The target is a metal-binding protein from Streptosporangiaceae.

Target sequence: MSVVTTYAVEGMTCGGCANRVRSALTTGIPGVDVIEVDPKAGRVQLSSAAPVSEEAVQAAVEKSGYRFAGILS

Starting minibinder sequence: GPLVNVAEQILPPEVPERLLRRFAEEAARRLRRRLGFDVEVKQVGTMFHLADEARRVDIHAHPDGEVLIEAPSERDVEAAIRIFRATWEAVRQ

Computed backbone of the complex, before any changes:
């Protein structure tokens, strides 16, 4: 069973930034699968076997250089 | 038409915020002067954003030294890269 969670991320205005965010999440959170990074919508969707702490997601997003703006669902 | 997206290592892998800001501001000045890109500079998180929506130019400068460049042509991207490398040399002294 996997947990799917959607997060808001600000600053992803160009086509290349999705790769930075995806890489930071997969490197920073072992076992997470990045389902989607939608730069124009400012949304990131993750899948994982167990719930991932919001703080870990925030740290990974901020390491990529963008602004974590909370959990959406 | 399709936009060109390039990620380029322009600055060193760890750059303090004040120096990244100086880079972004000087890069913006040179982009305006040399290429006619009327970019605005703003900070989002730790990244500096230089953008000219009318010209479809969007640039992200990161403190790990990577600069993301989105522009309408490879020629514009290559010209911007040359500006960014010269800018870093000037800003670092």
């Amino acid at each position: 069973m996997s947990v799917v969670t959607t997060y808001a991320v600000e600053g992803m205005t160009c086509g290349g930034c999705a790769n930075r965010v995806r890489s930071a999440l997969t490197t920073g959170i072992p076992g997470v699968d990045v389902i989607e990074v939608d730069p124009k919508a400012g949304r990131v969707q993750l899948s994982s076997a167990a719930p991932v702490s919001e703080e870990a997601v925030q740290a990974a997003v901020e390491k990529s250089g963008y602004r974590f703006a909370g959990i959406l669902s | 038409g399709p936009l060109v997206n390039v990620a380029e290592q322009i600055l060193p892998p760890e750059v303090p915020e004040r120096l990244l800001r100086r880079f972004a501001e000087e890069a913006a000045r040179r982009l305006r002067r040399r290429l006619g890109f009327d970019v605005e500079v703003k900070q989002v998180g730790t990244m500096f954003h230089l953008a000219d929506e009318a010209r479809r130019v969007d640039i992200h400068a990161h403190p790990d030294g990577e600069v993301l460049i989105e522009a309408p042509s490879e020629r514009d991207v290559e010209a911007a890269i040359r500006i960014f490398r010269a800018t870093w040399e000037a800003v670092r002294q």

All structures and effects of sequence changes described here are inferred from computational predictions, not measured.

## Step 1: Positions 46 and 62

The starting binder, the first parent, receives p.Thr46Ser and p.His62Phe. Its loop residue Thr46 grazes target Glu62 and Gly65, while His62, on strand 4, packs against and hydrogen-bonds to target Arg20 and Tyr66. The resulting binder is predicted to bind more avidly and becomes the parent.

Ser46 makes a backbone hydrogen bond with target Gly65. Phe62 gives up the histidine's hydrogen bonds but covers target Arg20, Ser64, Gly65 and Tyr66. Broader packing may help, although this step cannot separate the two swaps.

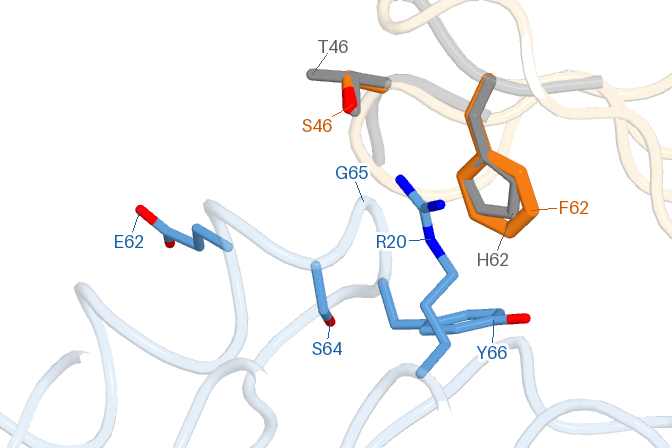
Binder swaps p.Thr46Ser and p.His62Phe (old side chains gray, new orange) with target Arg20, Glu62, Ser64, Gly65 and Tyr66 (blue). Only one of the repeated predictions is pictured each time, with dashes for its possible hydrogen bonds; the text follows the consensus of the predictions, so the two can differ.

## Step 2: Position 64

The swap p.Asp64Glu lengthens a binder loop residue that forms a salt bridge with target Arg20. Carrying it, the binder forms a far weaker predicted interaction than the parent, which is retained.

The bridge survives, but binder Asn5 loses its hydrogen bond to target Gly15. Accommodating the extra methylene may disturb the fit elsewhere.

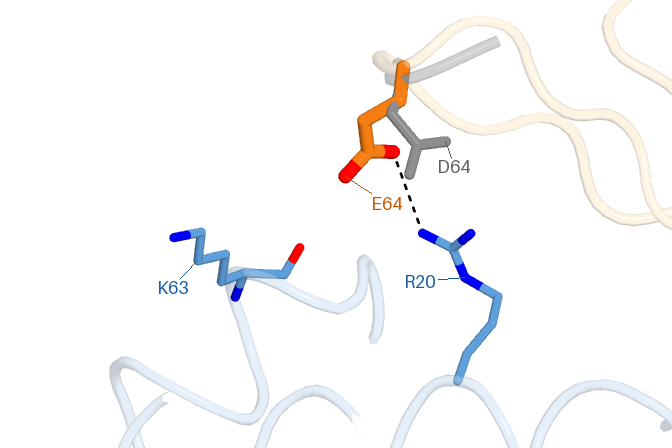
Binder p.Asp64Glu with target Arg20 and Lys63.

## Step 3: Position 45

With p.Gly45Met, a side chain is added to a loop glycine that only brushes target Gly65, Tyr66 and Arg67. This binder is a comparable predicted hit to the parent, and the swap is not kept.

Met45 rests on target Arg67, while binder Val44 loses contact with target Glu10, Gly11 and Arg67. The gain and losses plausibly cancel.

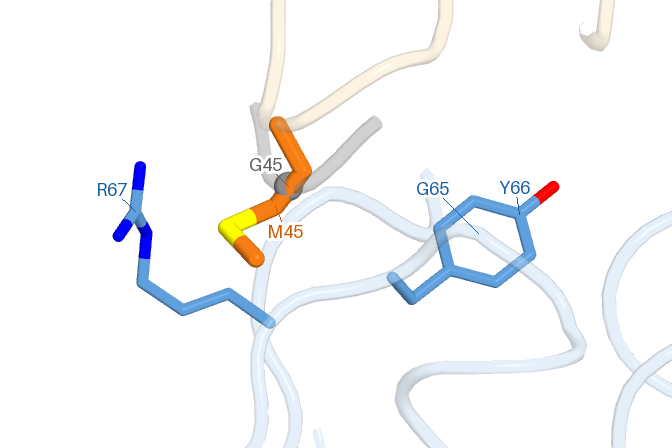
Binder p.Gly45Met with target Gly65, Tyr66 and Arg67.

## Step 4: Position 49

On strand 3, p.His49Gln replaces a ring that both packs against and hydrogen-bonds to target Thr13. The binder is expected to bind more avidly than the parent, and the swap is carried forward.

Gln49 keeps the hydrogen bond, but neither it nor binder Asp58 now packs against the threonine. A flexible amide may bond with less strain, though the contacts alone do not explain the gain.

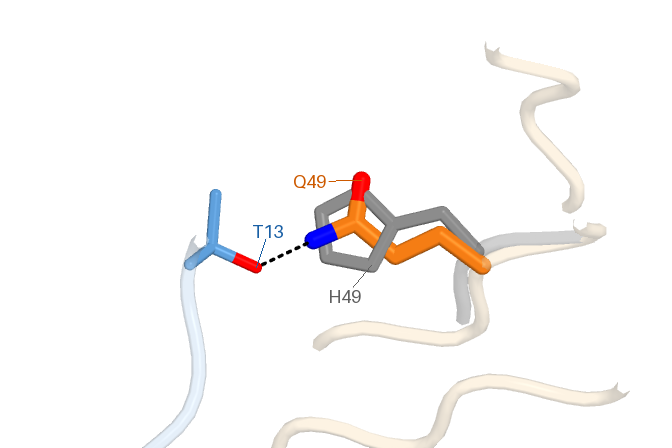
Binder p.His49Gln with target Thr13.

## Step 5: Positions 43 and 64

This step pairs p.Gln43Ala with p.Asp64His. Binder Gln43, on strand 2, scarcely reaches target Arg67, while Asp64 pairs with target Arg20. The modelled interaction is far weaker than the parent's, and both swaps are dropped.

No reliable binding arrangement emerges. Loss of the negative charge facing the arginine is a likely cause, but the alanine may also contribute.

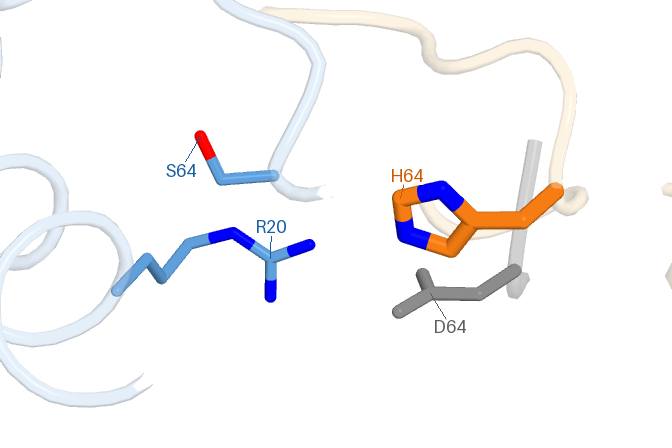
Binder p.Asp64His with target Arg20 and Ser64.

## Step 6: Position 68

On strand 5, p.Leu68Tyr enlarges a side chain lying against target Cys14 and Gly16. The result is a far weaker predicted hit than the parent, so leucine stays.

Tyr68 retains only the Cys14 contact, and binder Asn5 loses its hold on target Gly15. The larger ring probably fits poorly against this cysteine- and glycine-rich stretch.

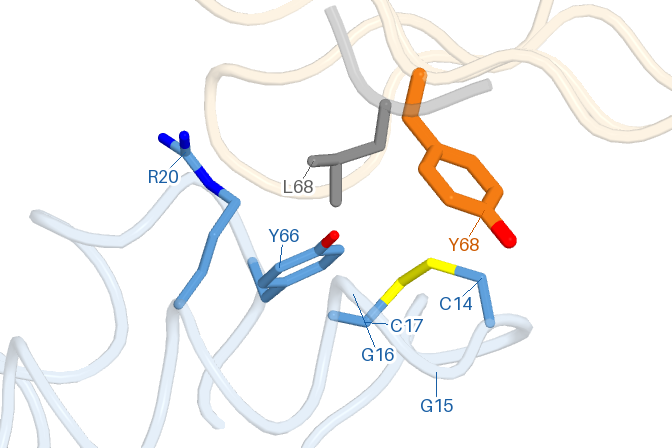
Binder p.Leu68Tyr with target Cys14, Gly15, Gly16, Cys17, Arg20 and Tyr66.

## Step 7: Position 60

The swap p.His60Ile removes a strand 4 histidine that hydrogen-bonds to target Thr13 and Tyr66 and packs against both, as well as Cys14. By prediction, this binder should bind far less avidly than the parent, and it is discarded.

It cannot be placed on the target with confidence. Isoleucine's branched side chain makes no hydrogen bonds, so the flat, polar ring linking two target loops may be what is missed.

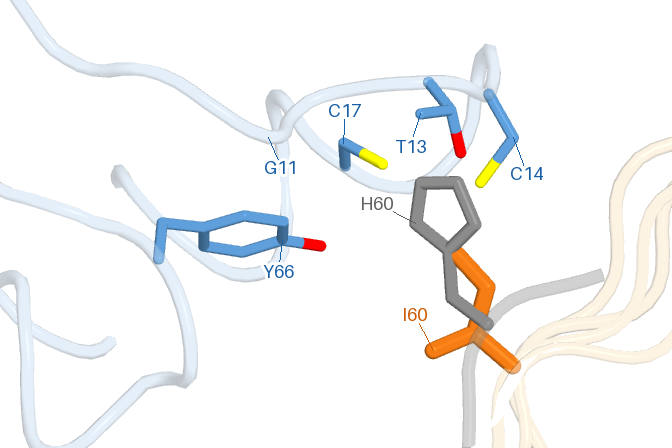
Binder p.His60Ile with target Gly11, Thr13, Cys14, Cys17 and Tyr66.

## Step 8: Position 47

On strand 3, p.Met47Asn replaces a residue that lies against target Gly11 and Tyr66 and shares a backbone hydrogen bond with Gly65. Carrying this swap, the binder forms a weaker computed interaction than the parent, which stands.

Asn47 hydrogen-bonds to the backbone of target Gly65 but lacks the methionine's packing, and binder Asn5 lets go of target Gly15. A longer, nonpolar side chain seems better suited to the neighboring tyrosine ring.

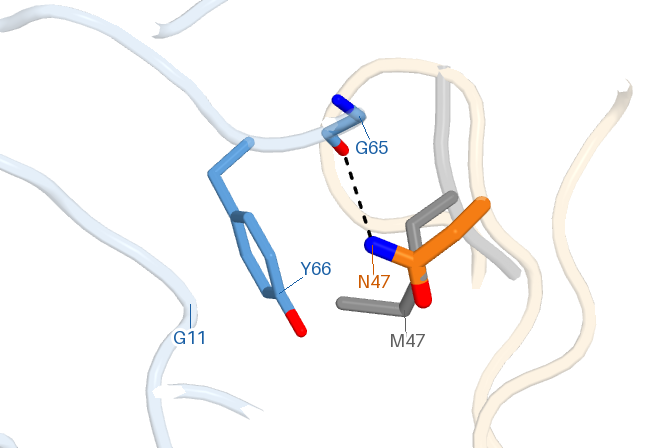
Binder p.Met47Asn with target Gly11, Gly65 and Tyr66.

## Step 9: Position 62

With p.Phe62Arg, a positive charge replaces the ring covering target Arg20, Ser64, Gly65 and Tyr66. This binder is predicted to be a much weaker hit than the parent and is set aside.

The prediction yields no dependable complex. Lost ring packing is a likely cause, perhaps compounded by repulsion from target Arg20.

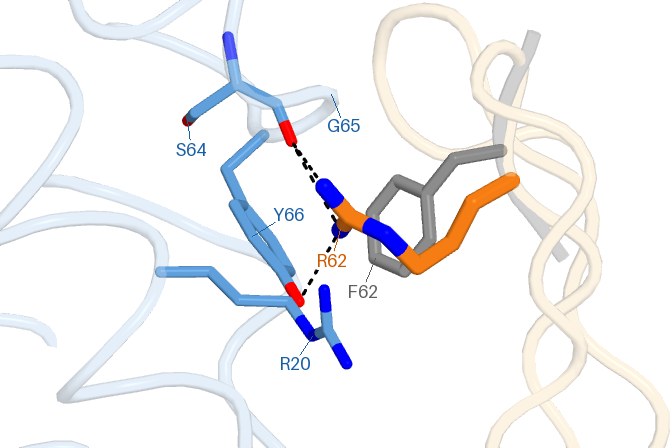
Binder p.Phe62Arg with target Arg20, Ser64, Gly65 and Tyr66.

## Step 10: Position 45

The swap p.Gly45Tyr puts an aromatic ring on the loop glycine that skims target Gly65, Tyr66 and Arg67. The binder is predicted to bind more avidly than the parent and replaces it.

Tyr45 packs against all three residues and target Glu62, while binder Val44 gives up its contact with target Arg67. The broad ring covers more surface than methionine does in step 3, apparently enough to outweigh that loss.

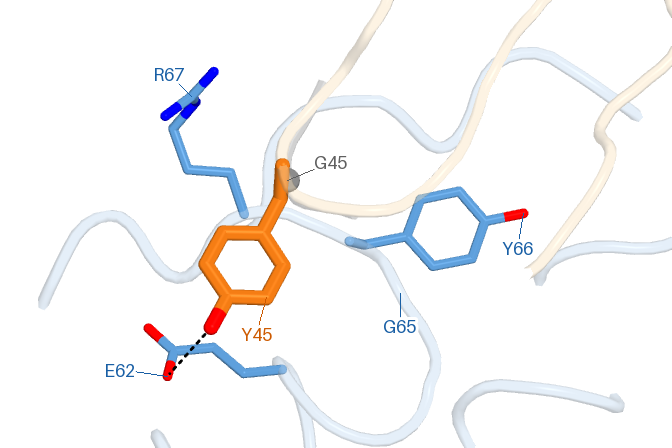
Binder p.Gly45Tyr with target Glu62, Gly65, Tyr66 and Arg67.

## Step 11: Position 5

On strand 1, p.Asn5Tyr replaces an amide that touches target Gly15 and hydrogen-bonds to the backbone of Gly15 and Gly16. The predicted interaction is weaker than the parent's, so asparagine is kept.

Tyr5 still touches target Gly15 but makes neither bond. Glycines leave the backbone exposed, which probably suits a small polar partner better than a bulky ring.

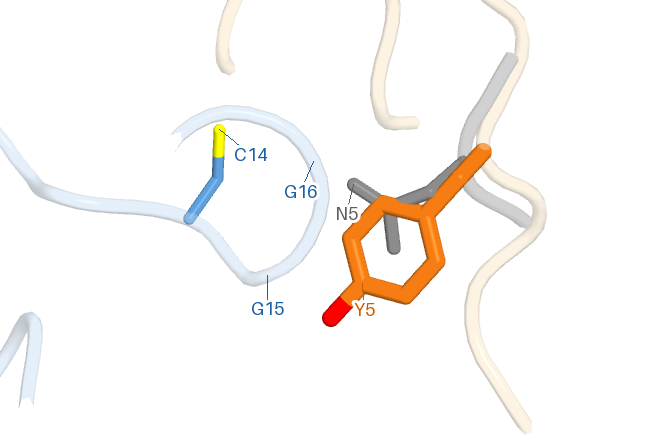
Binder p.Asn5Tyr with target Cys14, Gly15 and Gly16.

## Step 12: Positions 45 and 62

Here p.Tyr45Leu accompanies p.Phe62Trp. Both original rings contact target Gly65 and Tyr66, with Tyr45 also reaching target Glu62 and Arg67, and Phe62 reaching target Arg20 and Ser64. The variant is a far weaker modelled hit than the parent, and neither swap is kept.

Leu45 touches only target Arg67. Trp62 packs against target Arg20 and Tyr66 and hydrogen-bonds to the Ser64 backbone, but binder Ser46 and Met47 lose their backbone bonds to target Gly65. Reduced coverage, crowding by tryptophan or both could be responsible.

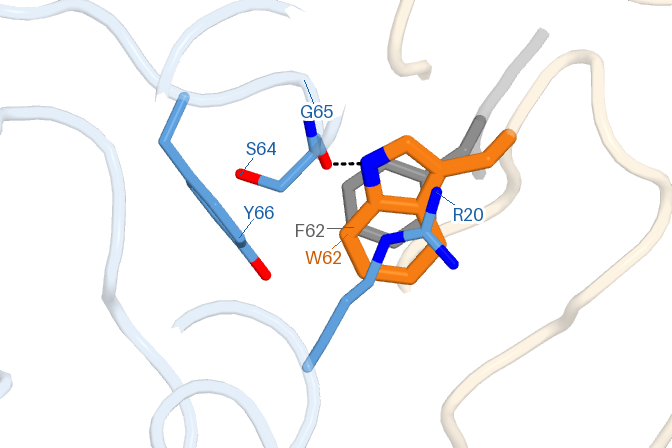
Binder p.Phe62Trp with target Arg20, Ser64, Gly65 and Tyr66.

## Step 13: Positions 62 and 68

The swaps p.Phe62Gln and p.Leu68Glu put polar groups in place of the ring beside target Arg20 and Tyr66 and the leucine against target Cys14 and Gly16. This binder is expected to bind far less avidly than the parent and is dropped.

Its position on the target is uncertain. Losing nonpolar packing is a plausible cause, but the share of each swap is unknown.

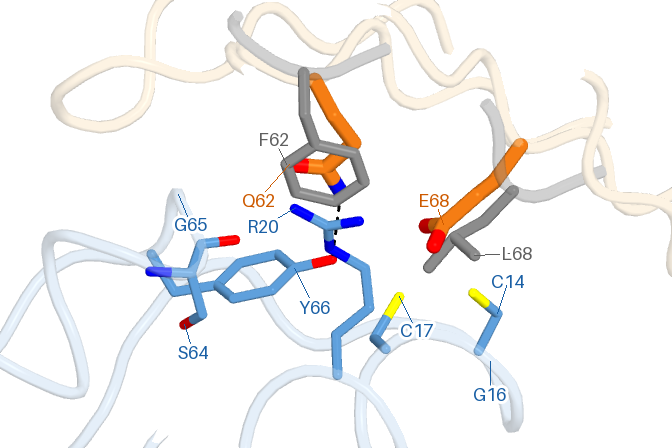
Binder p.Phe62Gln and p.Leu68Glu with target Cys14, Gly16, Cys17, Arg20, Ser64, Gly65 and Tyr66.

## Step 14: Position 62

With p.Phe62Lys, a flexible, charged chain replaces the ring spanning target Arg20 and Ser64 through Tyr66. The binder forms a far weaker computed interaction than the parent, which remains in place.

Lys62 hydrogen-bonds to target Ser64, and the binder shifts: its Tyr45 meets target Glu10, while its Asn5 leaves target Gly15. As in step 9, the phenyl ring appears to help seat the binder.

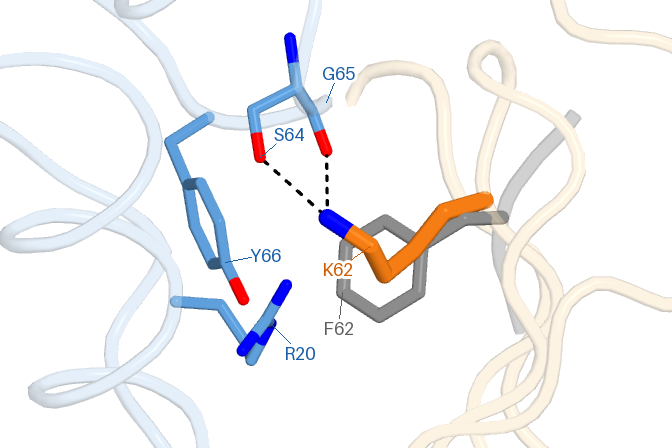
Binder p.Phe62Lys with target Arg20, Ser64, Gly65 and Tyr66.

## Step 15: Position 64

The swap p.Asp64Met removes the loop carboxylate paired with target Arg20. The resulting binder is a much weaker predicted hit than the parent and is not retained.

Met64 finds no stable partner, and binder Ser46 and Met47 lose their backbone bonds to target Gly65. Together with step 2, this suggests that both negative charge and short reach matter here.

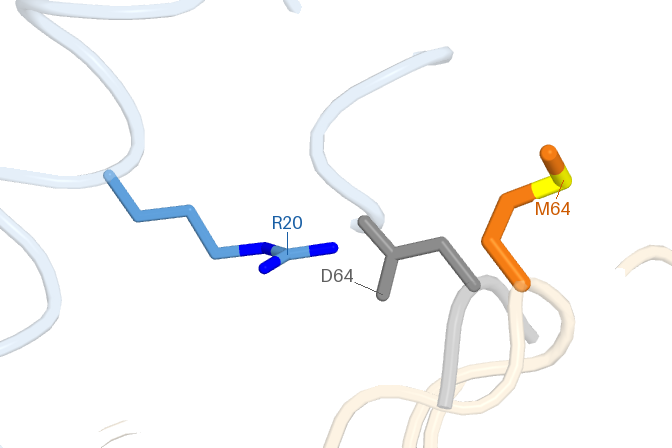
Binder p.Asp64Met with target Arg20.

## Step 16: Position 5

With p.Asn5Glu, a carboxylate replaces the amide bonded to the backbone of target Gly15 and Gly16. The binder is predicted to bind less avidly than the parent, so the swap is dropped.

Glu5 touches target Gly15 without either hydrogen bond, and binder Ser46 loses its bond to target Gly65. As with tyrosine, contact alone seems unable to replace asparagine's bonding geometry.

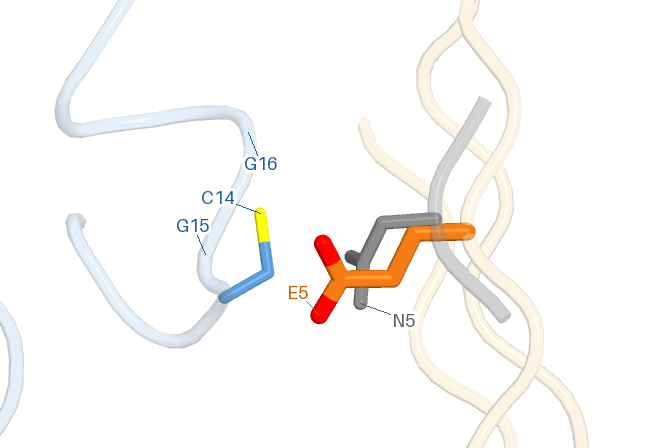
Binder p.Asn5Glu with target Cys14, Gly15 and Gly16.

## Step 17: Position 46

The swap p.Ser46Thr restores the starting loop residue in place of a serine whose backbone bonds to target Gly65. The modelled interaction roughly matches that of the parent, and serine stays.

Thr46 loses that bond and only grazes target Glu62 and Gly65. This tolerance suggests that p.His62Phe supplies most of the gain in step 1, although the surrounding sequence now differs.

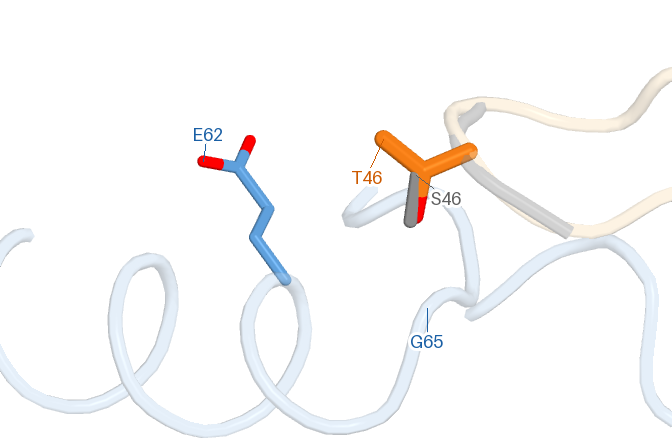
Binder p.Ser46Thr with target Glu62 and Gly65.

## Step 18: Positions 62 and 70

This step combines p.Phe62Glu with p.Glu70His. Binder Phe62 covers the patch around target Arg20 and Tyr66, while binder Glu70, on strand 5, touches target Cys14 and hydrogen-bonds to the Gly15 backbone. The variant is a far weaker predicted hit than the parent and is discarded.

No trustworthy arrangement is obtained. The outcome agrees with other replacements of binder Phe62, so the effect of His70 remains unresolved.

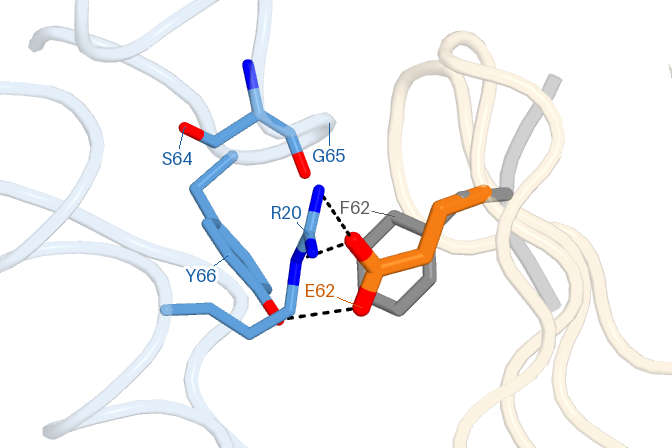
Binder p.Phe62Glu with target Arg20, Ser64, Gly65 and Tyr66.

## Final design and target preferences

The best design carries p.Gly45Tyr, p.Thr46Ser, p.His49Gln and p.His62Phe. Its interface is confidently modelled, and its predicted binding is far stronger than that of the starting binder.

Final sequence: GPLVNVAEQILPPEVPERLLRRFAEEAARRLRRRLGFDVEVKQVYSMFQLADEARRVDIHAFPDGEVLIEAPSERDVEAAIRIFRATWEAVRQ

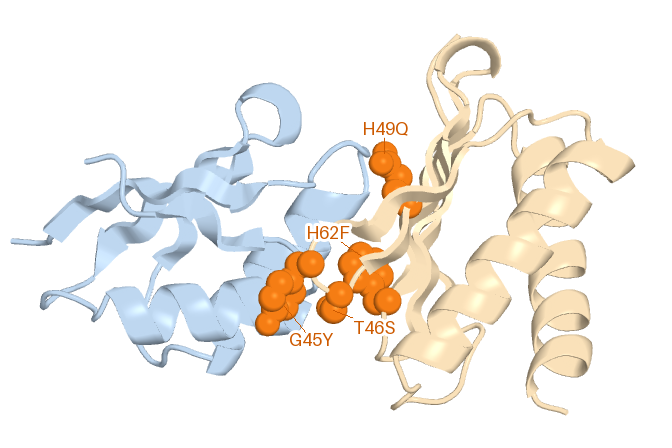
The final complex, with the target pale blue, the binder pale orange and side chains that differ from the start as orange spheres.

The predictions favor a binder whose strands and loops cover both the target's Thr13 to Gly16 stretch and its surface around Arg20 and Tyr66. Against the first, they favor well-placed polar groups: binder Asn5 for the exposed backbone, Gln49 for target Thr13, and His60 to link that threonine to target Tyr66. Beside these, binder Leu68 supplies compact nonpolar packing.

Against the second, they favor aromatic rings at binder Tyr45 and Phe62, nonpolar Met47, and the short, acidic Asp64 facing target Arg20. Binder position 46 accepts serine or threonine. Binder Val44, Asp58, Glu66 and Glu70 also make contacts, but none is varied alone.

On the binder, the predictions argue against charged side chains at position 62, lengthening or neutralizing Asp64, tyrosine at 68, a short polar residue at 47, and giving up the hydrogen bonds of Asn5 or His60.